The target was endoribonuclease YbeY from Actinomycetota.

Target sequence: MIELDLIDAPEELGPPALAALAAAGVDDGHLAIELVDAERIGELNREHRGRDRPTDVLSFPVDATGPAVEPRELGDVVICPEHTEDLIEAVVHGVLHLCGYDHEADGGEMLALQARVLEGL

Starting minibinder sequence: MEEVERLLELFDRVLEEAFRAKENGEDPERVRYLYRLARALRRELRSMGVRVFMGYDYLLWRRRRRR

The predicted pose of the binder on its target:
């Protein structure tokens, strides 16, 4: 069972998030997707990434790896729409991070999966 | 003000307990309960204008700021 909380976010973000979860093989868990303004995401990025630059998507995973406890807590995706040209793409990107993908550490697997999800929408 | 601070502290403690219980291999039902409690506290805090997140890195960072 997937439990998806949309916080300050339109309902249209639900289906892309569910599609990303399905593509990652995740059929159980809770996650939240929250939209924030540019000031807020800048604060989060500086505080948690050690970088002082704009970003459009941050993910705070909880149960991405290690023993699964059902229902899983996948964590939070935080998106700044002011910095985002494609909000649907940002949602899919952030959700794949919650599922344990890391495009800076893989051989392109995450971005290829992301592209397939977006094509199927 | 005092209620928000109490709820923030409770949220952090519940999350910390959930992470500890999970790492120690405690009863999964207890971990589920703690996650659900944390989500309820987040909803209450949010209704009062306070945003918190469930991630472990966020929890550790916030607790350092408070010391």
């Amino acid at each position: 069972m997937i439990e998806l909380d949309l916080i300050d976010a339109p309902e249209e973000l639900g289906p892309p998030a569910l599609a990303a979860l399905a593509a990652a093989g995740v059929d159980d868990g809770h996650l939240a997707i929250e939209l924030v303004d540019a000031e807020r995401i800048g604060e989060l990025n500086r505080e948690h990434r050690g970088r002082d630059r704009p970003t459009d998507v941050l993910s705070f995973p909880v149960d991405a790896t290690g023993p699964a406890v059902e229902p899983r807590e996948l964590g939070d995706v935080v998106i700044c729409p002011e910095h985002t040209e494609d909000l649907i793409e940002a949602v899919v990107h952030g959700v794949l991070h919650l599922c344990g993908y890391d495009h800076e550490a893989d051989g392109g697997e995450m971005l290829a999966l992301q592209a397939r999800v977006l094509e199927g929408l | 003000m005092e209620e928000v601070e109490r709820l923030l502290e409770l949220f952090d403690r519940v999350l910390e307990e959930a992470f500890r219980a999970k790492e120690n291999g405690e009863d999964p039902e207890r971990v589920r309960y703690l996650y659900r409690l944390a989500r309820a506290l987040r909803r209450e805090l949010r209704s009062m204008g306070v945003r918190v997140f469930m991630g472990y890195d966020y929890l550790l960072w916030r607790r350092r700021r408070r010391r």

All structures and outcomes described here were computed rather than measured.

## Positions 32, 51, 57 and 58

The first mutant changed the binder from R to K at positions 32 and 51, D to G at 57 and Y to E at 58. Its predicted binding was on par with that of the parent, the best design so far, which was kept. In the parent, R32 lay against target E70 and P71, R51 paired with target D8 and E34, and Y58 rested on target H48 and F60. The mutant could not be placed reliably, so the fate of those contacts was unknown.

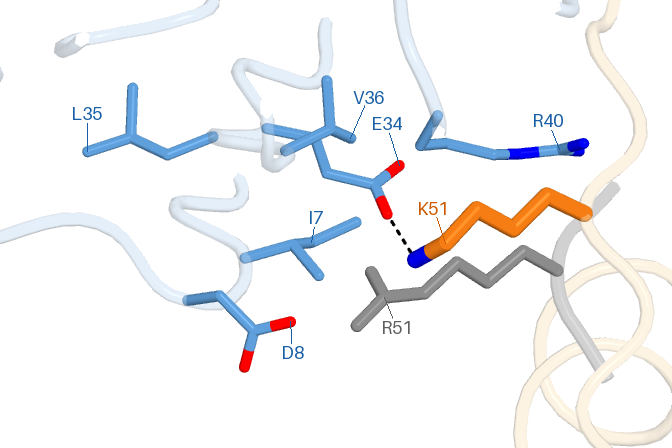
R to K at position 51, with the old side chain gray, the new one orange and target residues including D8, E34 and R40 blue. Here and below, any dashes link polar atoms that lie close in one sampled model; the text counts only contacts that most of the models share.

## Serine at 39

With R to S at position 39, predicted binding was about equal to the parent's. On the binder's second helix, R39 had formed salt bridges to target E3 and E73 and a hydrogen bond to target H30. Serine is too short to reproduce that network, and the mutant's uncertain pose left the tie unexplained.

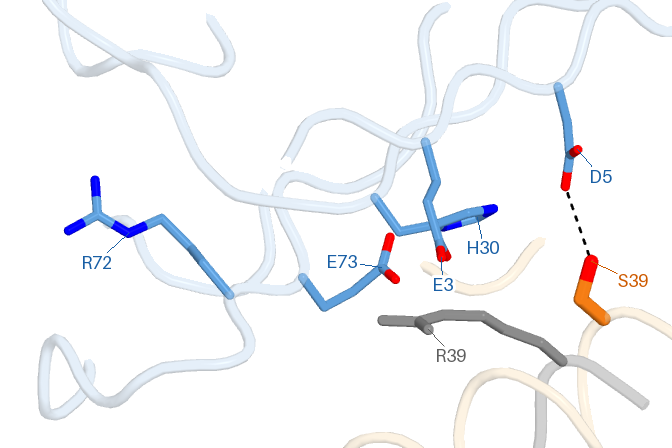
R to S at position 39, with target E3, H30 and E73.

## Asparagine at 39

Modelled binding for R to N at position 39 seemed level with the parent's. Asparagine gave up the salt bridges but still packed and hydrogen bonded with target H30. The binder shifted, bringing its R42 and R43 to target D5 while its Y58 left target H48 and F60. These gains and losses may have cancelled.

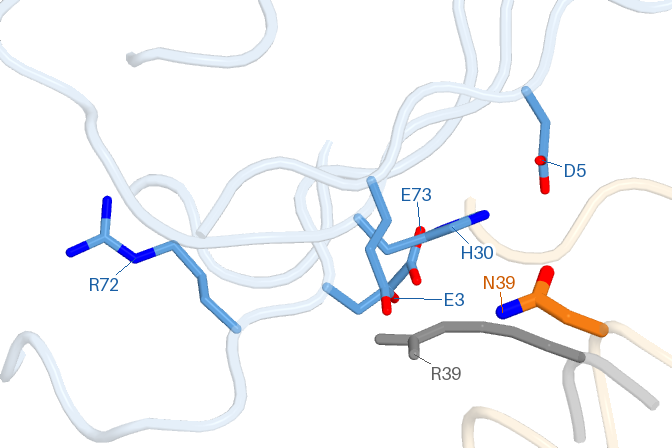
R to N at position 39, with target E3, D5, H30 and E73.

## Glutamine at 32

It would seem that R to Q at position 32 left predicted affinity where it was. Arginine had lain along target E70 and P71, hydrogen bonding to the E70 backbone. Glutamine stayed against target P71 and bonded to that residue's backbone instead, apparently an even exchange.

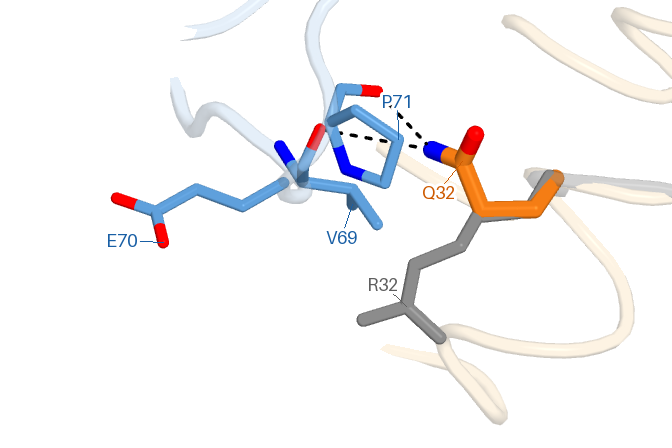
R to Q at position 32, beside target V69, E70 and P71.

## Leucine at 53

For F to L at position 53, predicted binding was higher, and this mutant became the parent. From the loop between the binder's second and third helices, phenylalanine had reached target L44, D76 and V78. Leucine kept these contacts and added target F60. The smaller, branched side chain probably fitted this largely hydrophobic patch better than a flat ring.

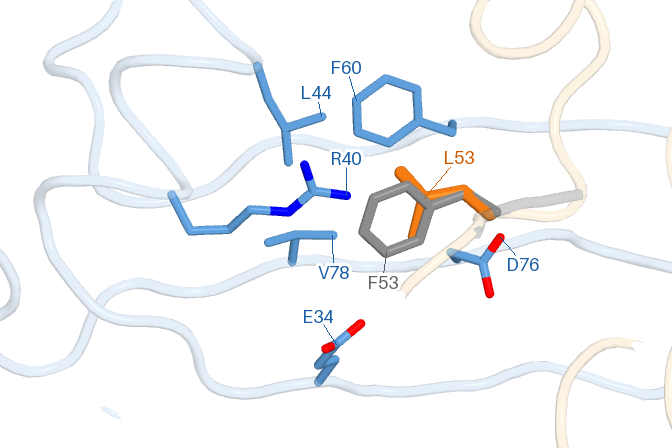
F to L at position 53, among target L44, F60, D76 and V78.

## Asparagine at 58

Changing Y to N at position 58 made no real difference to computed binding. The tyrosine, on the binder's third helix, had by now settled against target L44 and F60. Asparagine found no lasting partner, and binder W61 also left target E47. The contacts did not explain why these losses cost so little.

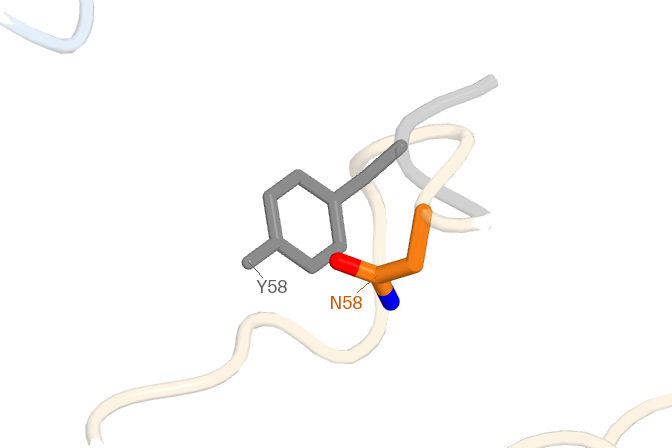
Y to N at position 58, with the old binder superimposed on the new pose.

## Positions 35, 51, 55 and 59

This mutant combined Y to F at position 35, R to K at 51, G to P at 55 and L to D at 59. Its predicted binding was far weaker than the parent's, and no reliable pose emerged. Phenylalanine lacks the hydroxyl that presumably made binder Y35's hydrogen bond to target D63. Binder G55 had grazed target F60, P61, V62 and D76, where proline might have crowded the surface or distorted the backbone. No single mutation could be blamed, however.

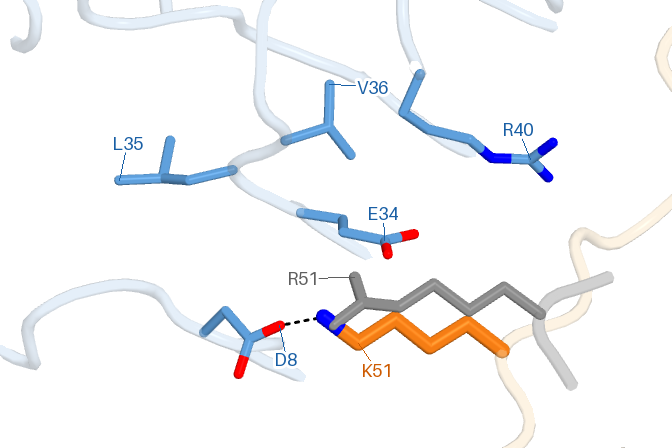
R to K at position 51, with target D8, E34 and R40.

## Glycine at 57

With D to G at position 57, predicted binding was better than the parent's, and the mutation was carried forward. Aspartate had only brushed target H48, and glycine had no stable contact. Elsewhere, binder R42 gained target E34, binder Y56 reached target F60, and binder Y58 traded target L44 for V62, though some other packing was lost. Glycine may have let the third helix resettle, and shedding a negative charge may have suited so acidic a target.

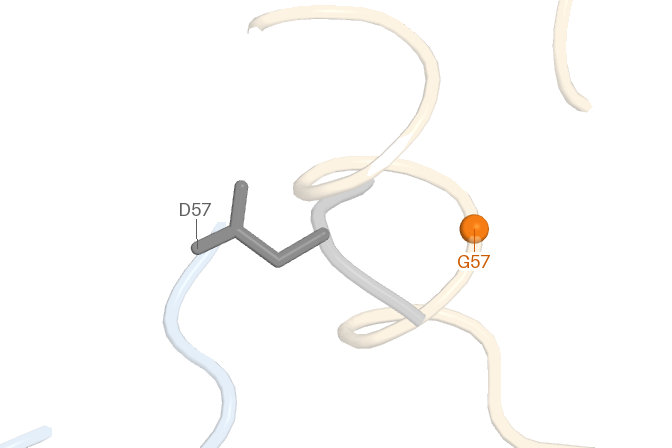
D to G at position 57, with the old binder superimposed on the new pose.

## Histidine at 39

Computed binding for R to H at position 39 seemed level with the parent's. Histidine lost the salt bridge to target E3 but stayed against target H30 and hydrogen bonded to both H30 and E73. Those bonds plausibly made up for the missing charge pair.

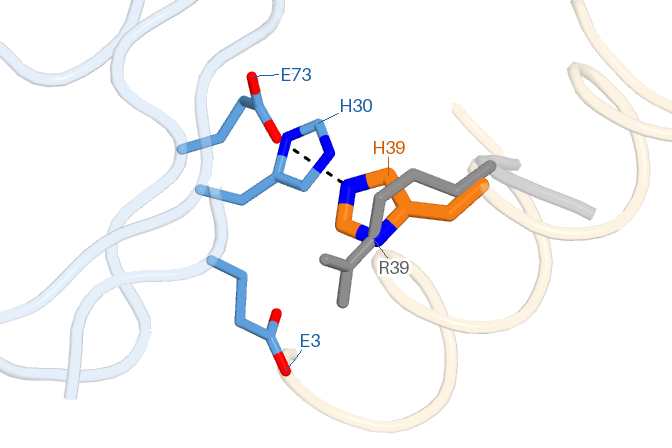
R to H at position 39, with target E3, H30 and E73.

## Asparagine at 56

Changing Y to N at position 56 appeared to leave predicted affinity unchanged. The tyrosine ring had leaned on target E47 and F60, whereas asparagine packed and hydrogen bonded with target H48. Binder R42 also switched from target E34 to D5. One set of contacts seemed to substitute for the other.

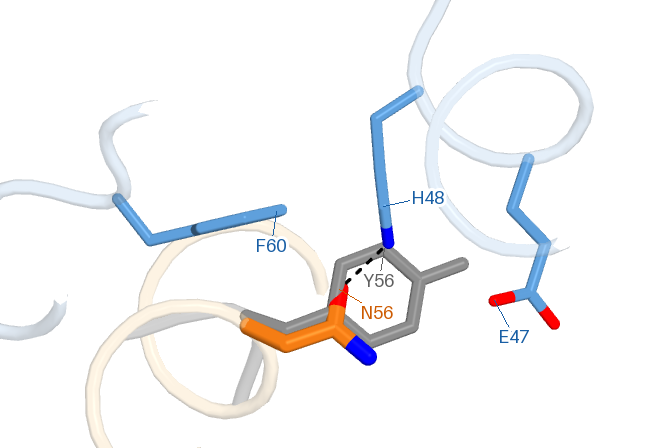
Y to N at position 56, with target E47, H48 and F60.

## Positions 22, 32, 46 and 53

For K to F at position 22, R to H at 32, R to V at 46 and L to K at 53, predicted binding was far lower. The mutant had no dependable pose, so only the parent offered clues. The mutations removed the charges through which binder K22 paired with target D63 and binder R46 with target D8 and E34. They also put a charge where leucine had nestled among target L44, F60 and V78. Any of these could have contributed.

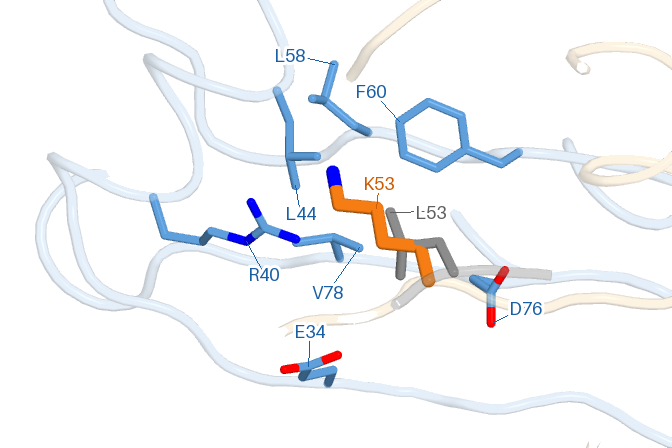
L to K at position 53, with the mutant overlaid on the parent's pose near target L44, F60, D76 and V78.

## Isoleucine at 31

Changing V to I at position 31 made modelled binding little different. Both side chains sat against target P71, and the extra methyl group found no new partner.

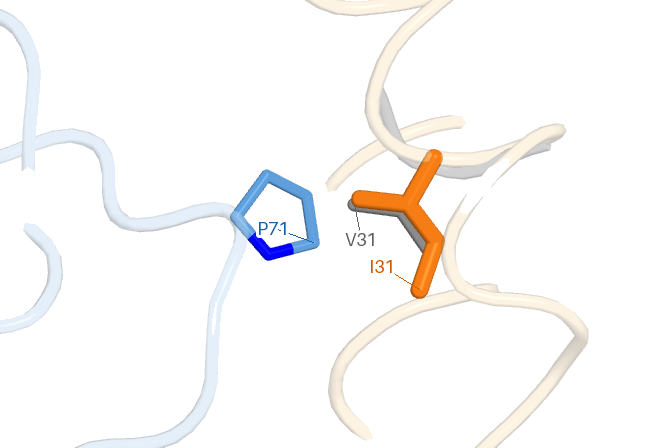
V to I at position 31, beside target P71.

## Lysine at 54

The next mutant carried M to K at position 54, and its predicted binding was weaker than the parent's. Locally it looked attractive: lysine kept the packing against target E73 and the backbone hydrogen bond to target D76, while adding a salt bridge to E73 and contact with target H30. Binder R39 also gained target D5. However, binder F19, Y35 and R46 lost contacts with target V62, D63 and E34, respectively, which may have outweighed the gains.

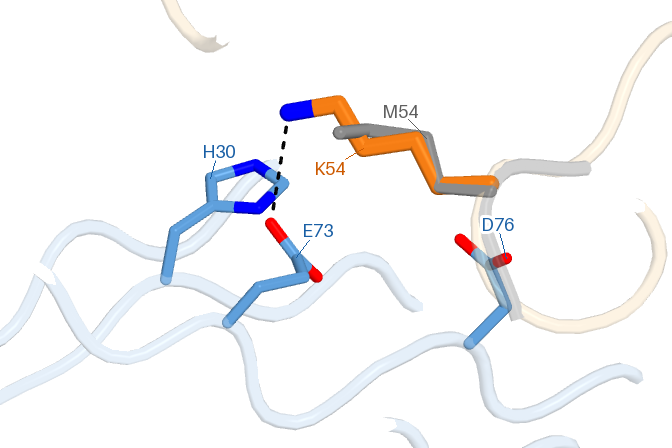
M to K at position 54, with target H30, E73 and D76.

## Asparagine at 63

With R to N at position 63, binding was expected to match the parent's. Near the binder's C-terminus, arginine had hydrogen bonded to the backbone of target H48, whereas asparagine made no persistent contact. Binder R42 again moved from target E34 to D5. The lost hydrogen bond was probably dispensable.

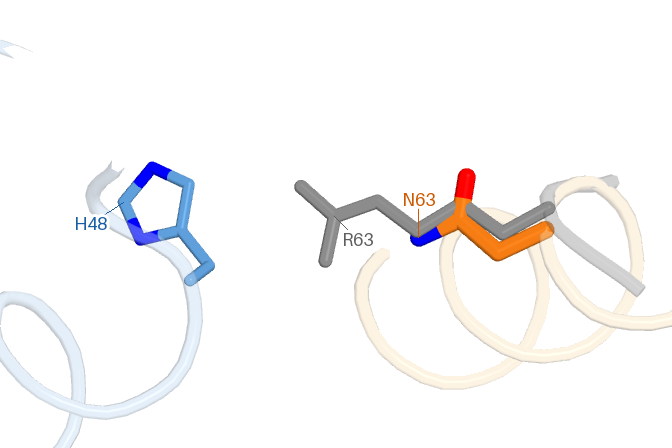
R to N at position 63, with target H48.

## Leucine at 56

Modelled binding for Y to L at position 56 was higher, making this mutant the new parent. Leucine kept the contact with target F60 and exchanged target E47 for H48, although binder R46 lost its salt bridge to target E34. Asparagine had also reached target H48, but without F60 and without benefit. A compact hydrophobic group against that phenylalanine may have been the advantage.

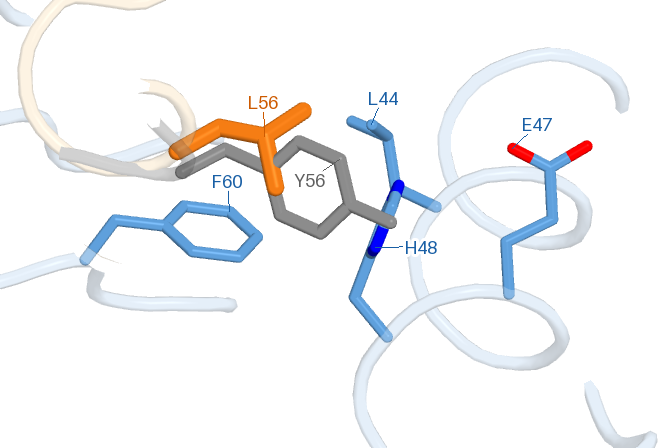
Y to L at position 56, with target L44, E47, H48 and F60.

## Alanine at 39

It would seem that R to A at position 39 left predicted affinity lower. Alanine lost the salt bridge to target E3 and scarcely reached target H30, and a new pair between binder R43 and target D5 did not compensate. Serine, asparagine and histidine had all been tolerated, albeit in earlier parents. This suggested that a side chain able to hydrogen bond mattered more here than positive charge.

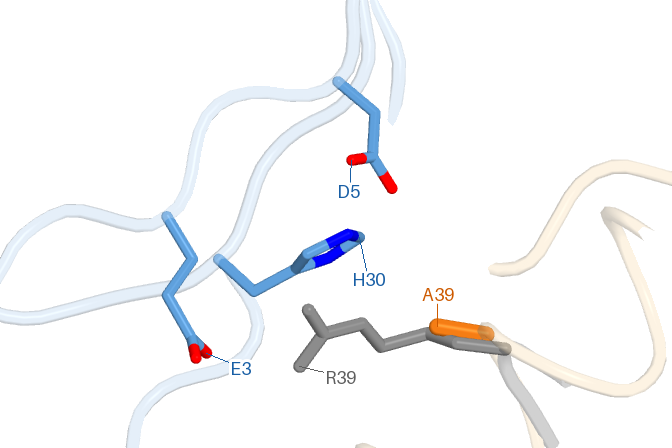
R to A at position 39, with target E3, D5 and H30.

## Positions 1, 39, 44 and 60

For M to Q at position 1, R to Y at 39, E to R at 44 and L to R at 60, predicted binding was higher, and all four passed into the parent. Binder Y39 lay against target H30 and hydrogen bonded to target E73, replacing the salt bridge to target E3. Where binder L60 had merely skimmed target H48, arginine packed and formed a salt bridge with target E47. Binder Y35 lost its bond to target D63.

Positions 1 and 44 had no lasting contacts before or after, though the charge reversal at 44 may have helped at a distance. The mutations at 39 and 60 were plausible contributors, but none of the four was tested alone.

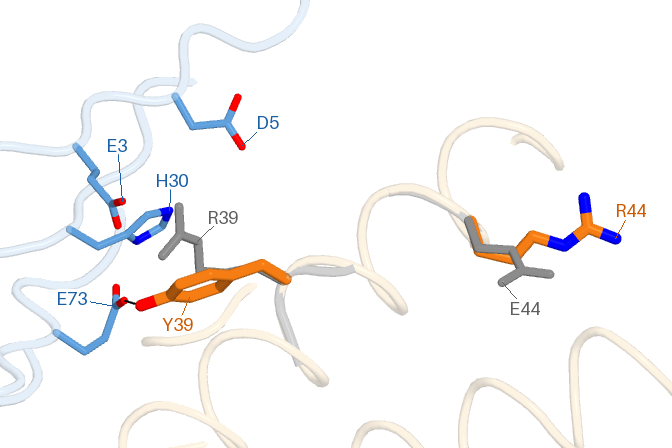
R to Y at position 39 and E to R at position 44, with target E3, D5, H30 and E73.

## Positions 39, 51, 56 and 57

Combining Y to E at position 39, R to K at 51, L to Y at 56 and G to M at 57 made predicted binding far weaker. Binder E39 brought a negative charge close to target E3 and D5. Binder K51 kept target D8 but lost the links to target E34 and R40. Binder Y56 gained contacts, including target L44 and D76, while binder M57 found no steady partner. Elsewhere, binder F19, R42 and L53 lost contacts with target V62, D76 and F60, respectively. Repulsion and these losses probably dominated, though their shares could not be separated.

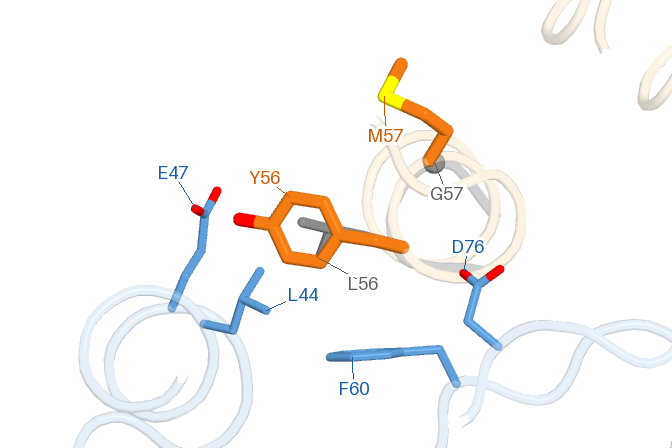
L to Y at position 56 and G to M at position 57, with target L44, E47, F60 and D76.

## The final design

The best design carried M to Q at position 1, R to Y at 39, E to R at 44, F to L at 53, Y to L at 56, D to G at 57 and L to R at 60. It was predicted to bind far better than the start, with a confidently modelled interface.

Final sequence: QEEVERLLELFDRVLEEAFRAKENGEDPERVRYLYRLAYALRRRLRSMGVRVLMGLGYLRWRRRRRR

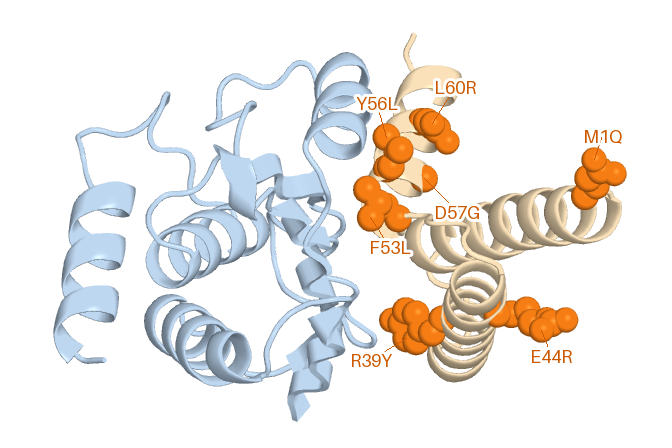
The final complex, with the target pale blue, the binder pale orange and side chains that differ from the start as orange spheres.

## What the target wanted

The predictions favored compact hydrophobic contacts surrounded by basic side chains. Binder L53 fitted against target L44, F60 and V78, and binder L56 also met target F60. Each leucine improved predicted binding as a single mutation, as did glycine at 57. Between the leucines, the backbone of binder M54 and G55 hydrogen bonded to target D76.

Around this patch, binder charges met target acids: K22 paired with target D63, R36 with E3, R42 with D5 and D76, R46 with E34, R51 with D8 and E34, and R60 with E47. Binder F19 and Y58 covered target V62, while binder V31, R32 and Y35 lay against target P71. Position 39 appeared to suit a neutral or basic side chain capable of hydrogen bonding near target H30 and E73. Positions 31, 32, 58 and 63 tolerated the single mutations tried.

The predictions disfavored alanine at 39 and lysine at 54, despite the latter's new salt bridge. An acid at 39, a charge at 53, proline at 55 and loss of the basic residues at 22 and 46 also looked worth avoiding, though that evidence came only from combined mutations.